# Remodelling a nanobody interface with a KTSC domain

The starting design is a 125-residue nanobody, modelled with its three CDR loops against a KTSC domain-containing protein from Lactobacillales.

Target sequence: MIYYFHDGIMDKVEYDPSSLDMVITFASGSKIKLLYVLTDTFYQLTNSPNPYDYFETIILEDPRIGRG

Starting design: QVQLQESGGGLVQAGGSLRLSCAASGRTDLIVSTGWFRQAPGKEREFVAAINWFSLSTKYVDSVKGRFTISRDNSKNTVYLEMNSLKPEDTAVYYCGAAAKPVRYPFTDSSVDYWGQGTQVTVSS

Folding the sequences together gives this model.
Amino acid sequence: MIYYFHDGIMDKVEYDPSSLDMVITFASGSKIKLLYVLTDTFYQLTNSPNPYDYFETIILEDPRIGRG
Amino acid sequence: QVQLQESGGGLVQAGGSLRLSCAASGRTDLIVSTGWFRQAPGKEREFVAAINWFSLSTKYVDSVKGRFTISRDNSKNTVYLEMNSLKPEDTAVYYCGAAAKPVRYPFTDSSVDYWGQGTQVTVSS
């Protein structure tokens, strides 16, 4: 699953619901790989009115989500 | 896991300029933010500037605003501090520090997960 952002901070998110792997690419050129990400988290991120804030305050703070 | 190496320090006359570099190696995918801190003799280490690696948002201590610029090279794991209009009061050991988690300001020593060893900046009058 691929979603493209248009907020000037985030570029895209790539998510595999079978592996639970998520890769976020930022407009800055940075990438982060996240592990054990539930499909609901992908929909919450992509439907968020502020996706970068959701990433920083919810995803990065979630102890169940691993770094790849 | 993350190693930081500062460079670019030295001796400069008041009004001069220097560019510090902070090169990151190892698990650089863990870094969320990089900050510059400085410590003058007999003083506590103080925050100078920081940059978020994802949003590129920056913060500065008031005393350096308009004189110092923090930046990041996207093709390198390197953060820079361009220091212009240097004053004798800027004399200190400059440290870069990386945070592996979101930083809530004020950016303090406790926010930093990985430290460099420091580089001396001396500004003569």
């Amino acid at each position: 699953m691929i979603y493209y952002f248009h907020d000037g901070i985030m570029d895209k998110v790539e998510y595999d619901p079978s592996s639970l792997d998520m890769v976020i690419t930022f407009a800055s050129g940075s990438k982060i790989k996240l592990l054990y990400v539930l499909t609901d988290t992908f929909y919450q991120l992509t439907n968020s009115p502020n996706p970068y804030d959701y990433f920083e305050t919810i995803i990065l703070e979630d102890p169940r989500i691993g770094r790849g | 896991q993350v190693q930081l190496q500062e460079s670019g320090g030295g001796l400069v006359q008041a009004g001069g300029s220097l560019r510090l570099s902070c090169a990151a190696s190892g698990r650089t995918d863990l870094i969320v933010s990089t900050g510059w801190f400085r410590q003058a003799p007999g003083k506590e280490r103080e925050f100078v500037a920081a940059i978020n690696w994802f949003s590129l948002s920056t913060k500065y201590v008031d005393s350096v605003k308009g004189r110092f610029t923090i930046s990041r090279d996207n093709s390198k794991n390197t953060v820079y501090l361009e220091m212009n209009s240097l004053k004798p009061e800027d004399t200190a050991v400059y440290y870069c520090g990386a945070a592996a988690k979101p930083v809530r300001y004020p950016f303090t020593d406790s926010s930093v997960d990985y430290w460099g060893q420091g580089t001396q900046v001396t500004v003569s009058s």

Numbering runs sequentially along each chain and follows no antibody scheme. The structures and outcomes are all computed, not measured in an assay.

In CDR2, binder F54 lies among target F26, S30, I32, Y52 and F55. Binder S55 and L56 rest against target Y52 and S28 respectively, while binder N52 hydrogen-bonds to target Y52 and E56. Backbone hydrogen bonds link binder W53 and F54 to the target's S28–S30 stretch, which framework R72 also reaches. Binder L30 (CDR1) and A100 (CDR3) hold target R67 through backbone hydrogen bonds, and binder P102 meets target E56 and L60 on a helix.

Each mutant is built from, and compared with, the best design so far, called the incumbent. Edits always refer to the binder.

## 1. D29S

For the D29S mutant, the predicted strength of binding persists. In CDR1, the aspartate only grazes target R67 and G68, whereas serine hydrogen-bonds to the G68 backbone. A bond at the target's chain end may be worth little when water can supply the same. The starting design remains the incumbent.

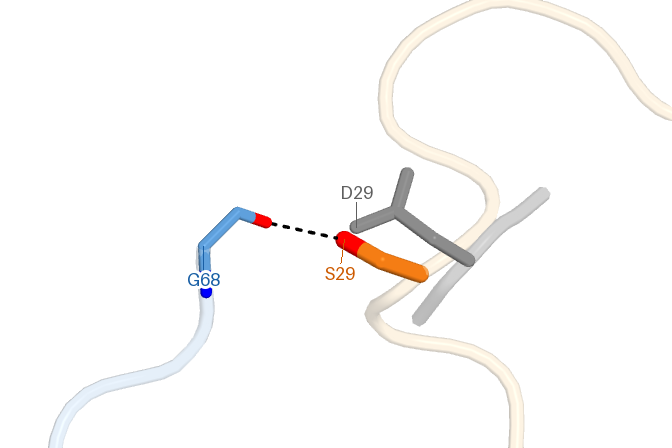
D29S beside target G68, with the old side chain gray, the new one orange and target residues blue. These views use one predicted model apiece and draw its polar contacts as dashes; the discussion ignores those that don't recur across predictions.

## 2. S55I

S55I makes predicted binding much stronger. Both residues lie against target Y52, but isoleucine offers the ring a larger nonpolar surface, which plausibly explains the gain. Elsewhere, binder P102 picks up target E61, while binder F54 loses contact with target S30 and Y52, and binder L30 stops packing against target R67. S55I is carried forward.

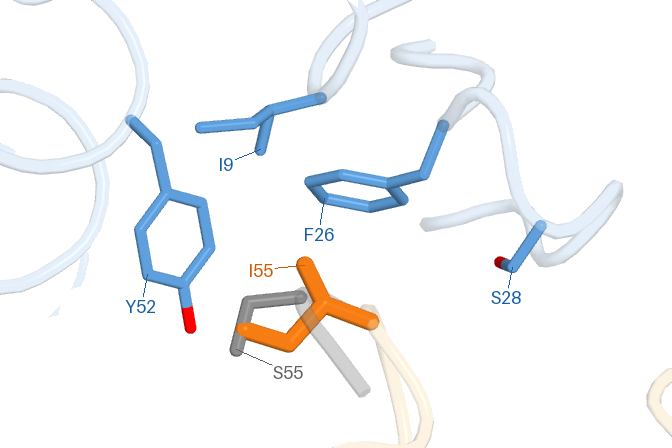
S55I with target I9, F26, S28 and Y52.

## 3. R104Y

R104Y probably leaves the binder holding the target more tightly, as modelled. The CDR3 arginine has no stable partner, despite the acidic helix nearby. Tyrosine lies along target E56 and T57 and hydrogen-bonds to E61, a combination suited to a flat ring with a polar tip. Binder L30 also regains its packing with target R67, and framework R72 and N74 hydrogen-bond to target S30. R104Y is kept.

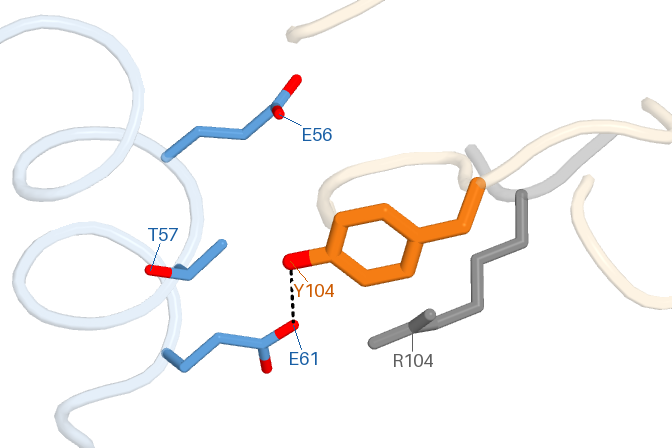
R104Y with target E56, T57 and E61.

## 4. D29Q

Computed against the incumbent, D29Q is positive for binding. Aspartate here contacts only target G68, while the longer, neutral glutamine lies against both R67 and G68. Reach may matter more than shedding the charge, since the short serine brought no gain in the starting design. Binder L30's packing with target R67 and binder N74's bond to target S30 lapse. D29Q joins the incumbent.

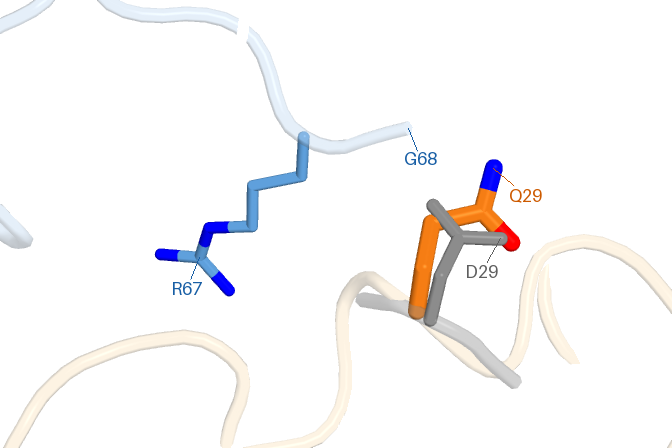
D29Q with target R67 and G68.

## 5. I31Y, W53Y and F54V

Carrying I31Y, W53Y and F54V, the binder forms a predicted interaction far weaker than the incumbent's. It can no longer be placed reliably, so its new contacts are unknown. Previously, binder I31 brushed target R67, binder W53 made a backbone bond to target S30, and binder F54 nestled among target F26, I32 and F55. Valine may underfill that hydrophobic site, but the three edits cannot be separated. All are discarded.

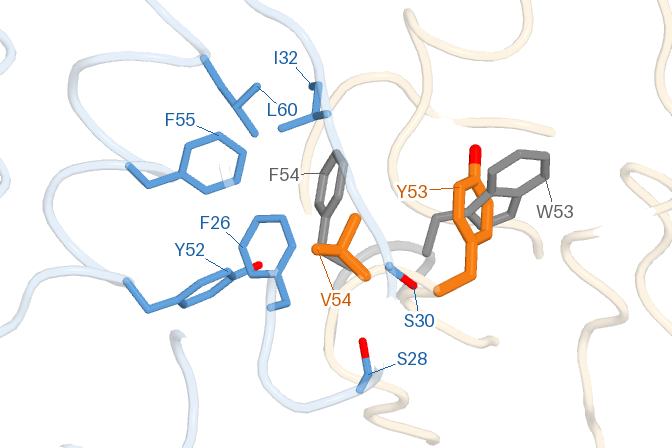
F54V and W53Y overlaid on the earlier design's pose, with target residues including F26, S30, I32 and F55.

## 6. L30Q, V32W and F54W

With L30Q, V32W and F54W in place, predicted binding falls sharply. No dependable binding geometry emerges. In the incumbent, binder L30 bonds to target R67, binder V32 contacts target L60, and binder F54 occupies the hydrophobic site. Two bulky indoles could crowd these surfaces, although no single edit can be blamed. The incumbent stands.

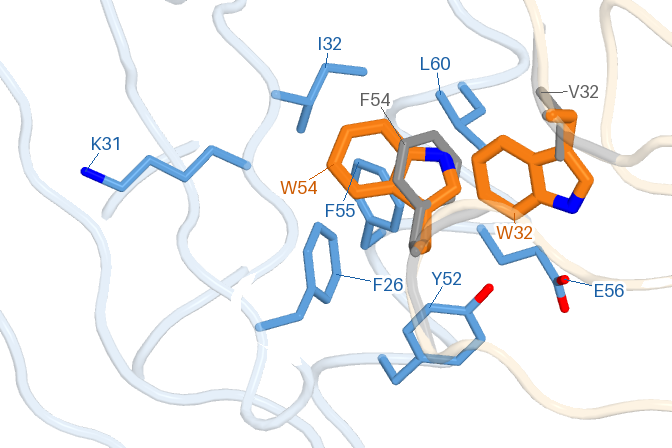
F54W and V32W overlaid on the earlier design's pose, with target residues including F26, I32, F55 and L60.

## 7. F54H, L56K and P102I

For the mutant combining F54H, L56K and P102I, the expected strength of binding shrinks greatly. Its placement is uncertain. The edits put polar groups at binder 54 and 56, facing target F26 and S28 respectively, and remove the rigid proline that meets target E56, L60 and E61. Any of these could contribute, and none is retained.

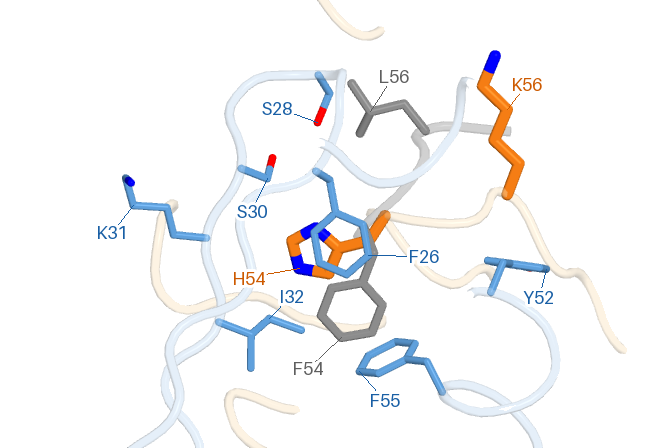
F54H and L56K with target residues including F26, S28, I32 and F55.

## 8. K101R

K101R makes predicted binding no different. The CDR3 lysine has no lasting target contact, and arginine only skims target E61. The charges are complementary, but so slight an encounter apparently adds little. The incumbent keeps lysine.

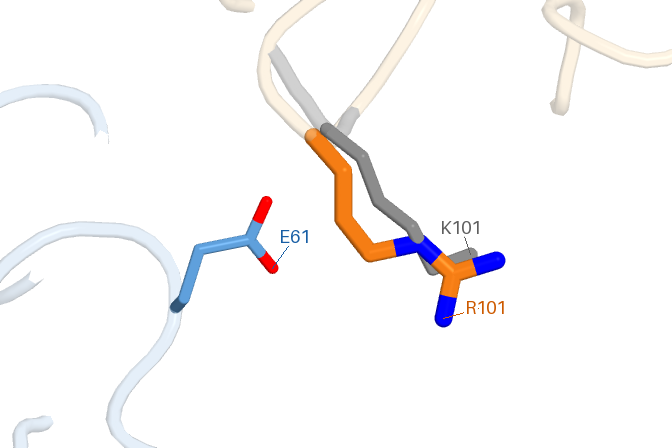
K101R beside target E61.

## 9. L56F

L56F probably leaves the binder attached less tightly, by prediction. Phenylalanine lies against target S28 just as leucine does, and binder N74 regains its bond to target S30. These contacts do not explain the loss, though a rigid ring may fit this small residue less well. Leucine stays.

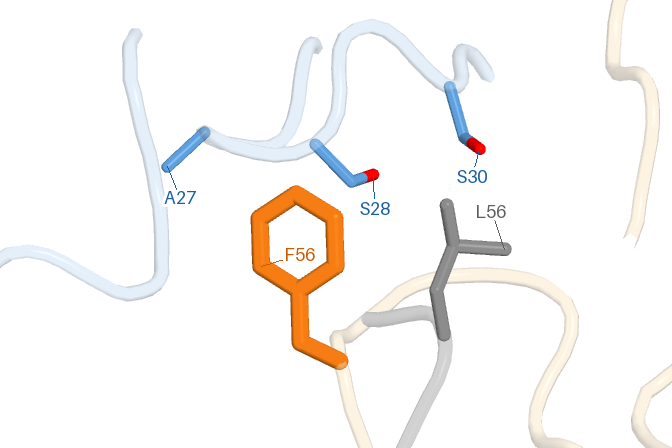
L56F with target A27, S28 and S30.

## 10. A100V

The computed comparison of A100V with the incumbent is flat for binding. Both residues bond to target R67 through the backbone, an interaction that needs no particular side chain. Binder L30 recovers its packing with R67 without evident benefit. The edit is not adopted here.

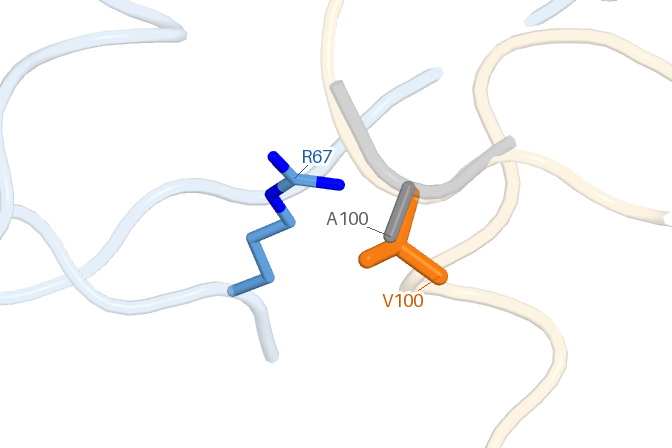
A100V beside target R67.

## 11. I55S

Carrying the reversion I55S, the binder forms a much weaker predicted interaction than the incumbent. Serine still touches target Y52, but binder Y104 loses its packing with target E56. Renewed contacts from binder L30 to target R67 and binder N74 to target S30 do not compensate. This mirrors mutant 2 and supports the inference that Y52 needs a substantial nonpolar partner. Isoleucine is retained.

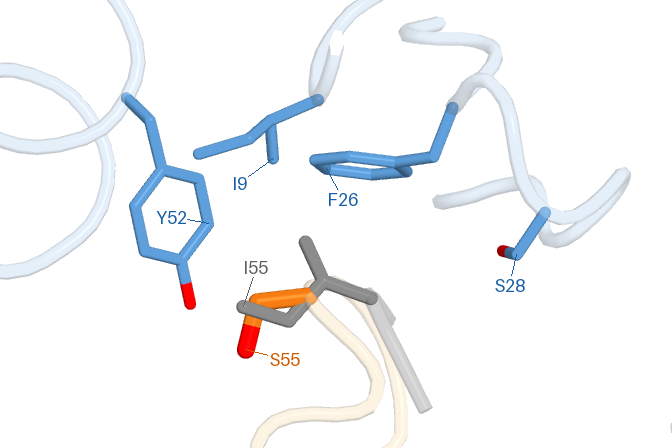
I55S with target I9, F26, S28 and Y52.

## 12. Y104L

With Y104L in place, modelled binding falls. Tyrosine spans target E56, T57 and E61, whereas leucine holds no consistent contact and has no hydroxyl to offer E61. Like arginine before it, leucine fails to settle on the helix, suggesting that neither length nor hydrophobicity alone suffices. Tyrosine stays.

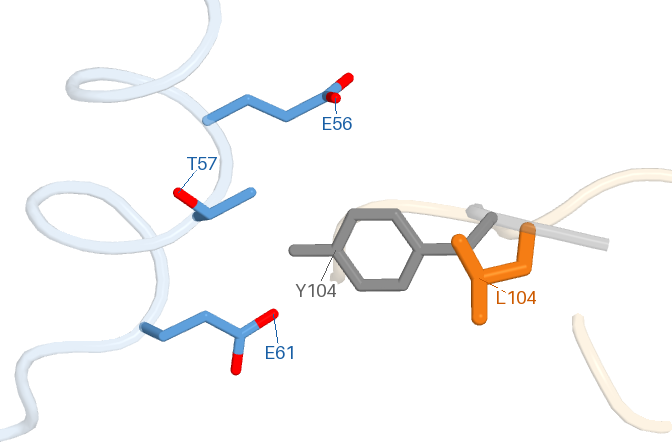
Y104L with target E56, T57 and E61.

## 13. F54I

For the F54I mutant, the predicted strength of binding shrinks drastically. Phenylalanine contacts target F26, I32 and F55 and makes a backbone bond to S28, but with isoleucine the binder has no credible placement. This lone edit shows that the prediction depends heavily on position 54. A shorter, branched side chain presumably cannot replace a flat ring there, and the edit is dropped.

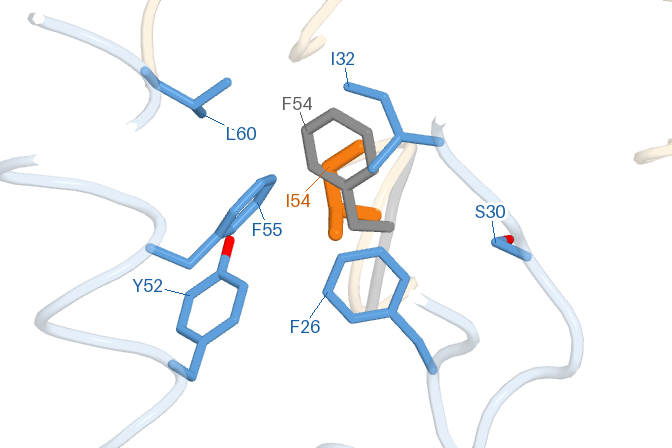
F54I overlaid on the earlier design's pose, with target residues including F26, I32, Y52 and F55.

## 14. F54Y

F54Y makes no appreciable difference to predicted binding. Tyrosine preserves the contacts with target F26, I32 and F55 and the backbone bond to S28. The shared six-membered ring appears to be what counts, with the hydroxyl merely tolerated. The incumbent keeps phenylalanine.

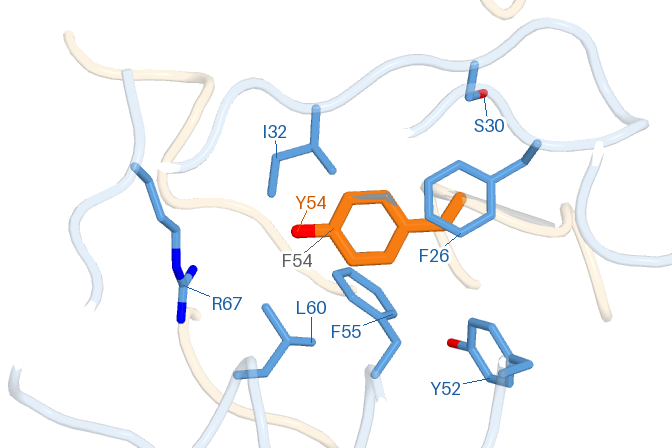
F54Y with target residues including F26, I32, Y52 and F55.

## 15. F54L, I55E and Y104E

Together, F54L, I55E and Y104E probably leave the binder far less tightly bound, according to the prediction. Its position is unresolved. The edits remove the ring facing target F26, put a charge where isoleucine met target Y52, and place an acid where tyrosine met target E56 and E61. Lost packing and charge repulsion are both plausible, but their shares are unknown. None is kept.

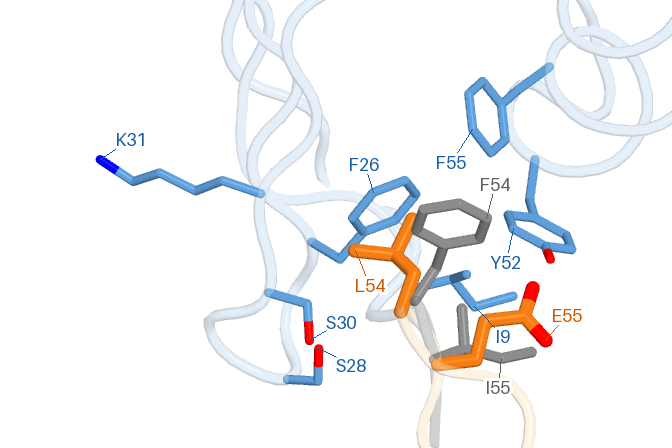
F54L and I55E overlaid on the earlier design's pose, with target residues including I9, F26, Y52 and F55.

## 16. L56I

Computed against the incumbent, L56I is strongly negative for binding. Leucine sits firmly against target S28, while isoleucine scarcely reaches it, although binder N74 regains its bond to target S30. The two are isomers, so branching nearer the backbone may spoil the fit or strain the loop. With phenylalanine also disfavored, leucine's particular shape seems to matter, and it stays.

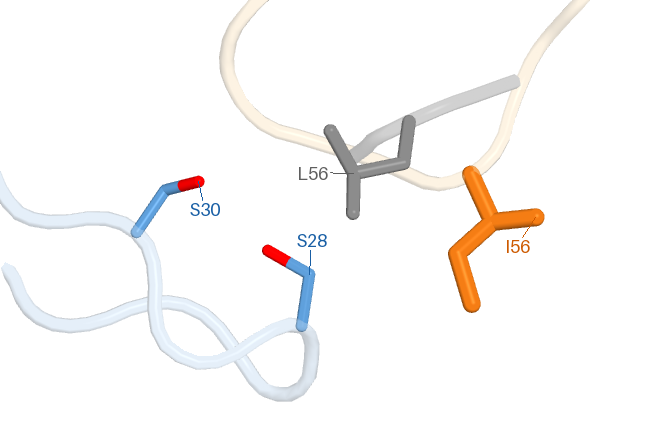
L56I with target S28 and S30.

## 17. L30A, V32E and Y104K

Carrying L30A, V32E and Y104K, the binder is expected to interact far more weakly than the incumbent. No trustworthy arrangement is found. The edits shorten the binder residue beside target R67, introduce a charge where valine met target L60, and remove the ring from target E56 and T57. Lysine could in principle pair with target E61, but its own effect cannot be isolated. The incumbent is unchanged.

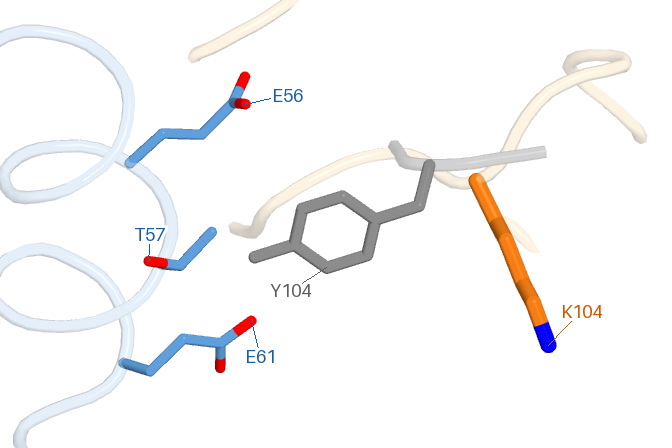
Y104K overlaid on the earlier design's pose, with target E56, T57 and E61.

## 18. A100V, K101R and P106D

With A100V, K101R and P106D in place, predicted binding rises. Binder V100 keeps the backbone bond to target R67, and binder R101 now forms a salt bridge with target E61. Neither proline nor aspartate at binder 106 holds a target contact. A100V and K101R were each neutral alone, so replacing proline may let CDR3 present the arginine better. P106D is not tried alone, however, and the credit belongs to the combination. All three are carried forward.

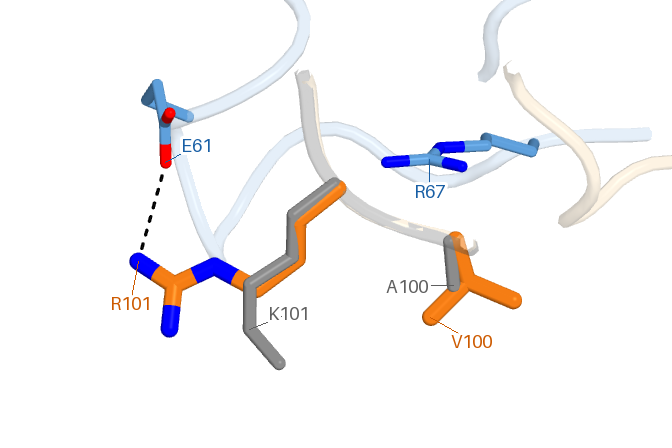
A100V and K101R with target E61 and R67.

## 19. N52Q, I55L and Y104I

For the mutant with N52Q, I55L and Y104I, the computed strength of binding shrinks markedly. The binder loses any well-defined placement. In the incumbent, binder N52 and I55 both engage target Y52, and binder Y104 lies along target E56 and T57, hydrogen-bonding to E61 and the E56 backbone. The first two edits look conservative but alter reach and branching, while the third removes the ring and hydroxyl. The cause cannot be assigned, and none is kept.

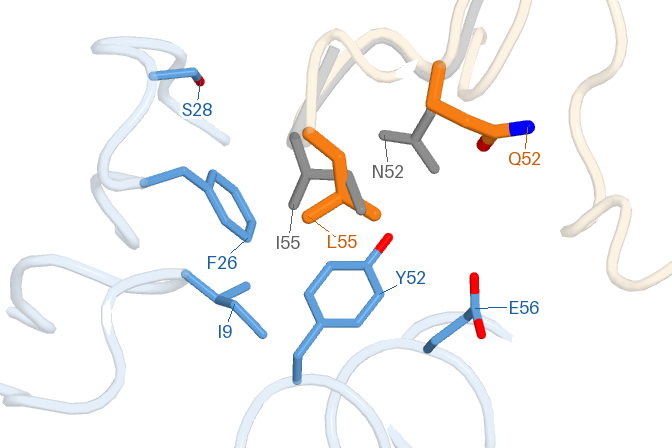
I55L and N52Q overlaid on the earlier design's pose, with target I9, F26, S28, Y52 and E56.

## What the predictions favor

The best design overall is mutant 18, carrying D29Q, S55I, A100V, K101R, R104Y and P106D. Its interface is modelled with confidence, and its predicted binding is far stronger than that of the starting design.

Final design: QVQLQESGGGLVQAGGSLRLSCAASGRTQLIVSTGWFRQAPGKEREFVAAINWFILSTKYVDSVKGRFTISRDNSKNTVYLEMNSLKPEDTAVYYCGAAVRPVYYDFTDSSVDYWGQGTQVTVSS

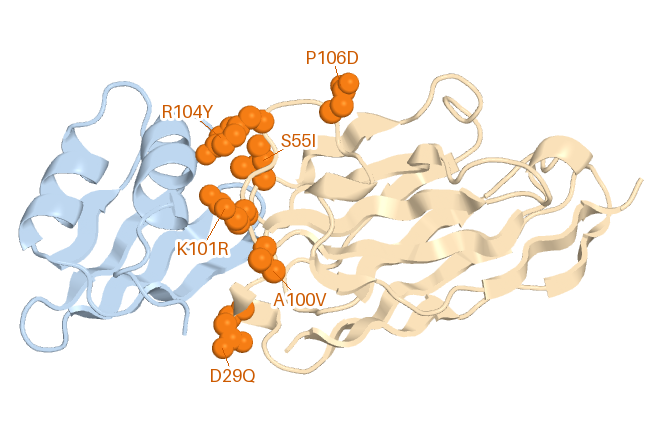
The final complex, with the target pale blue, the binder pale orange and side chains that differ from the start as orange spheres.

The predictions favor a closely fitted CDR2. Binder 54 needs phenylalanine or tyrosine against target F26, I32 and F55. Binder 55 does best with isoleucine against target Y52, and binder 56 with leucine against target S28. Hydrogen bonds from binder N52, W53, R72 and N74 surround this core, though their individual worth is untested.

On the target helix, the predictions favor tyrosine at binder 104, beside the retained P102. Arginine at binder 101 forms a salt bridge to target E61 in the company of V100 and D106. At the target's C-terminus, glutamine is preferred at binder 29, while binder 30 and 100 hold target R67 through backbone bonds.

The substitutions to avoid are isoleucine at binder 54, serine at 55, isoleucine or phenylalanine at 56, and leucine or arginine at 104. Every combination that alters 54 or 104 along with other interface residues is also strongly disfavored. In these models, the target rewards side chains of the appropriate shape, and hydrophobicity or complementary charge alone is not enough.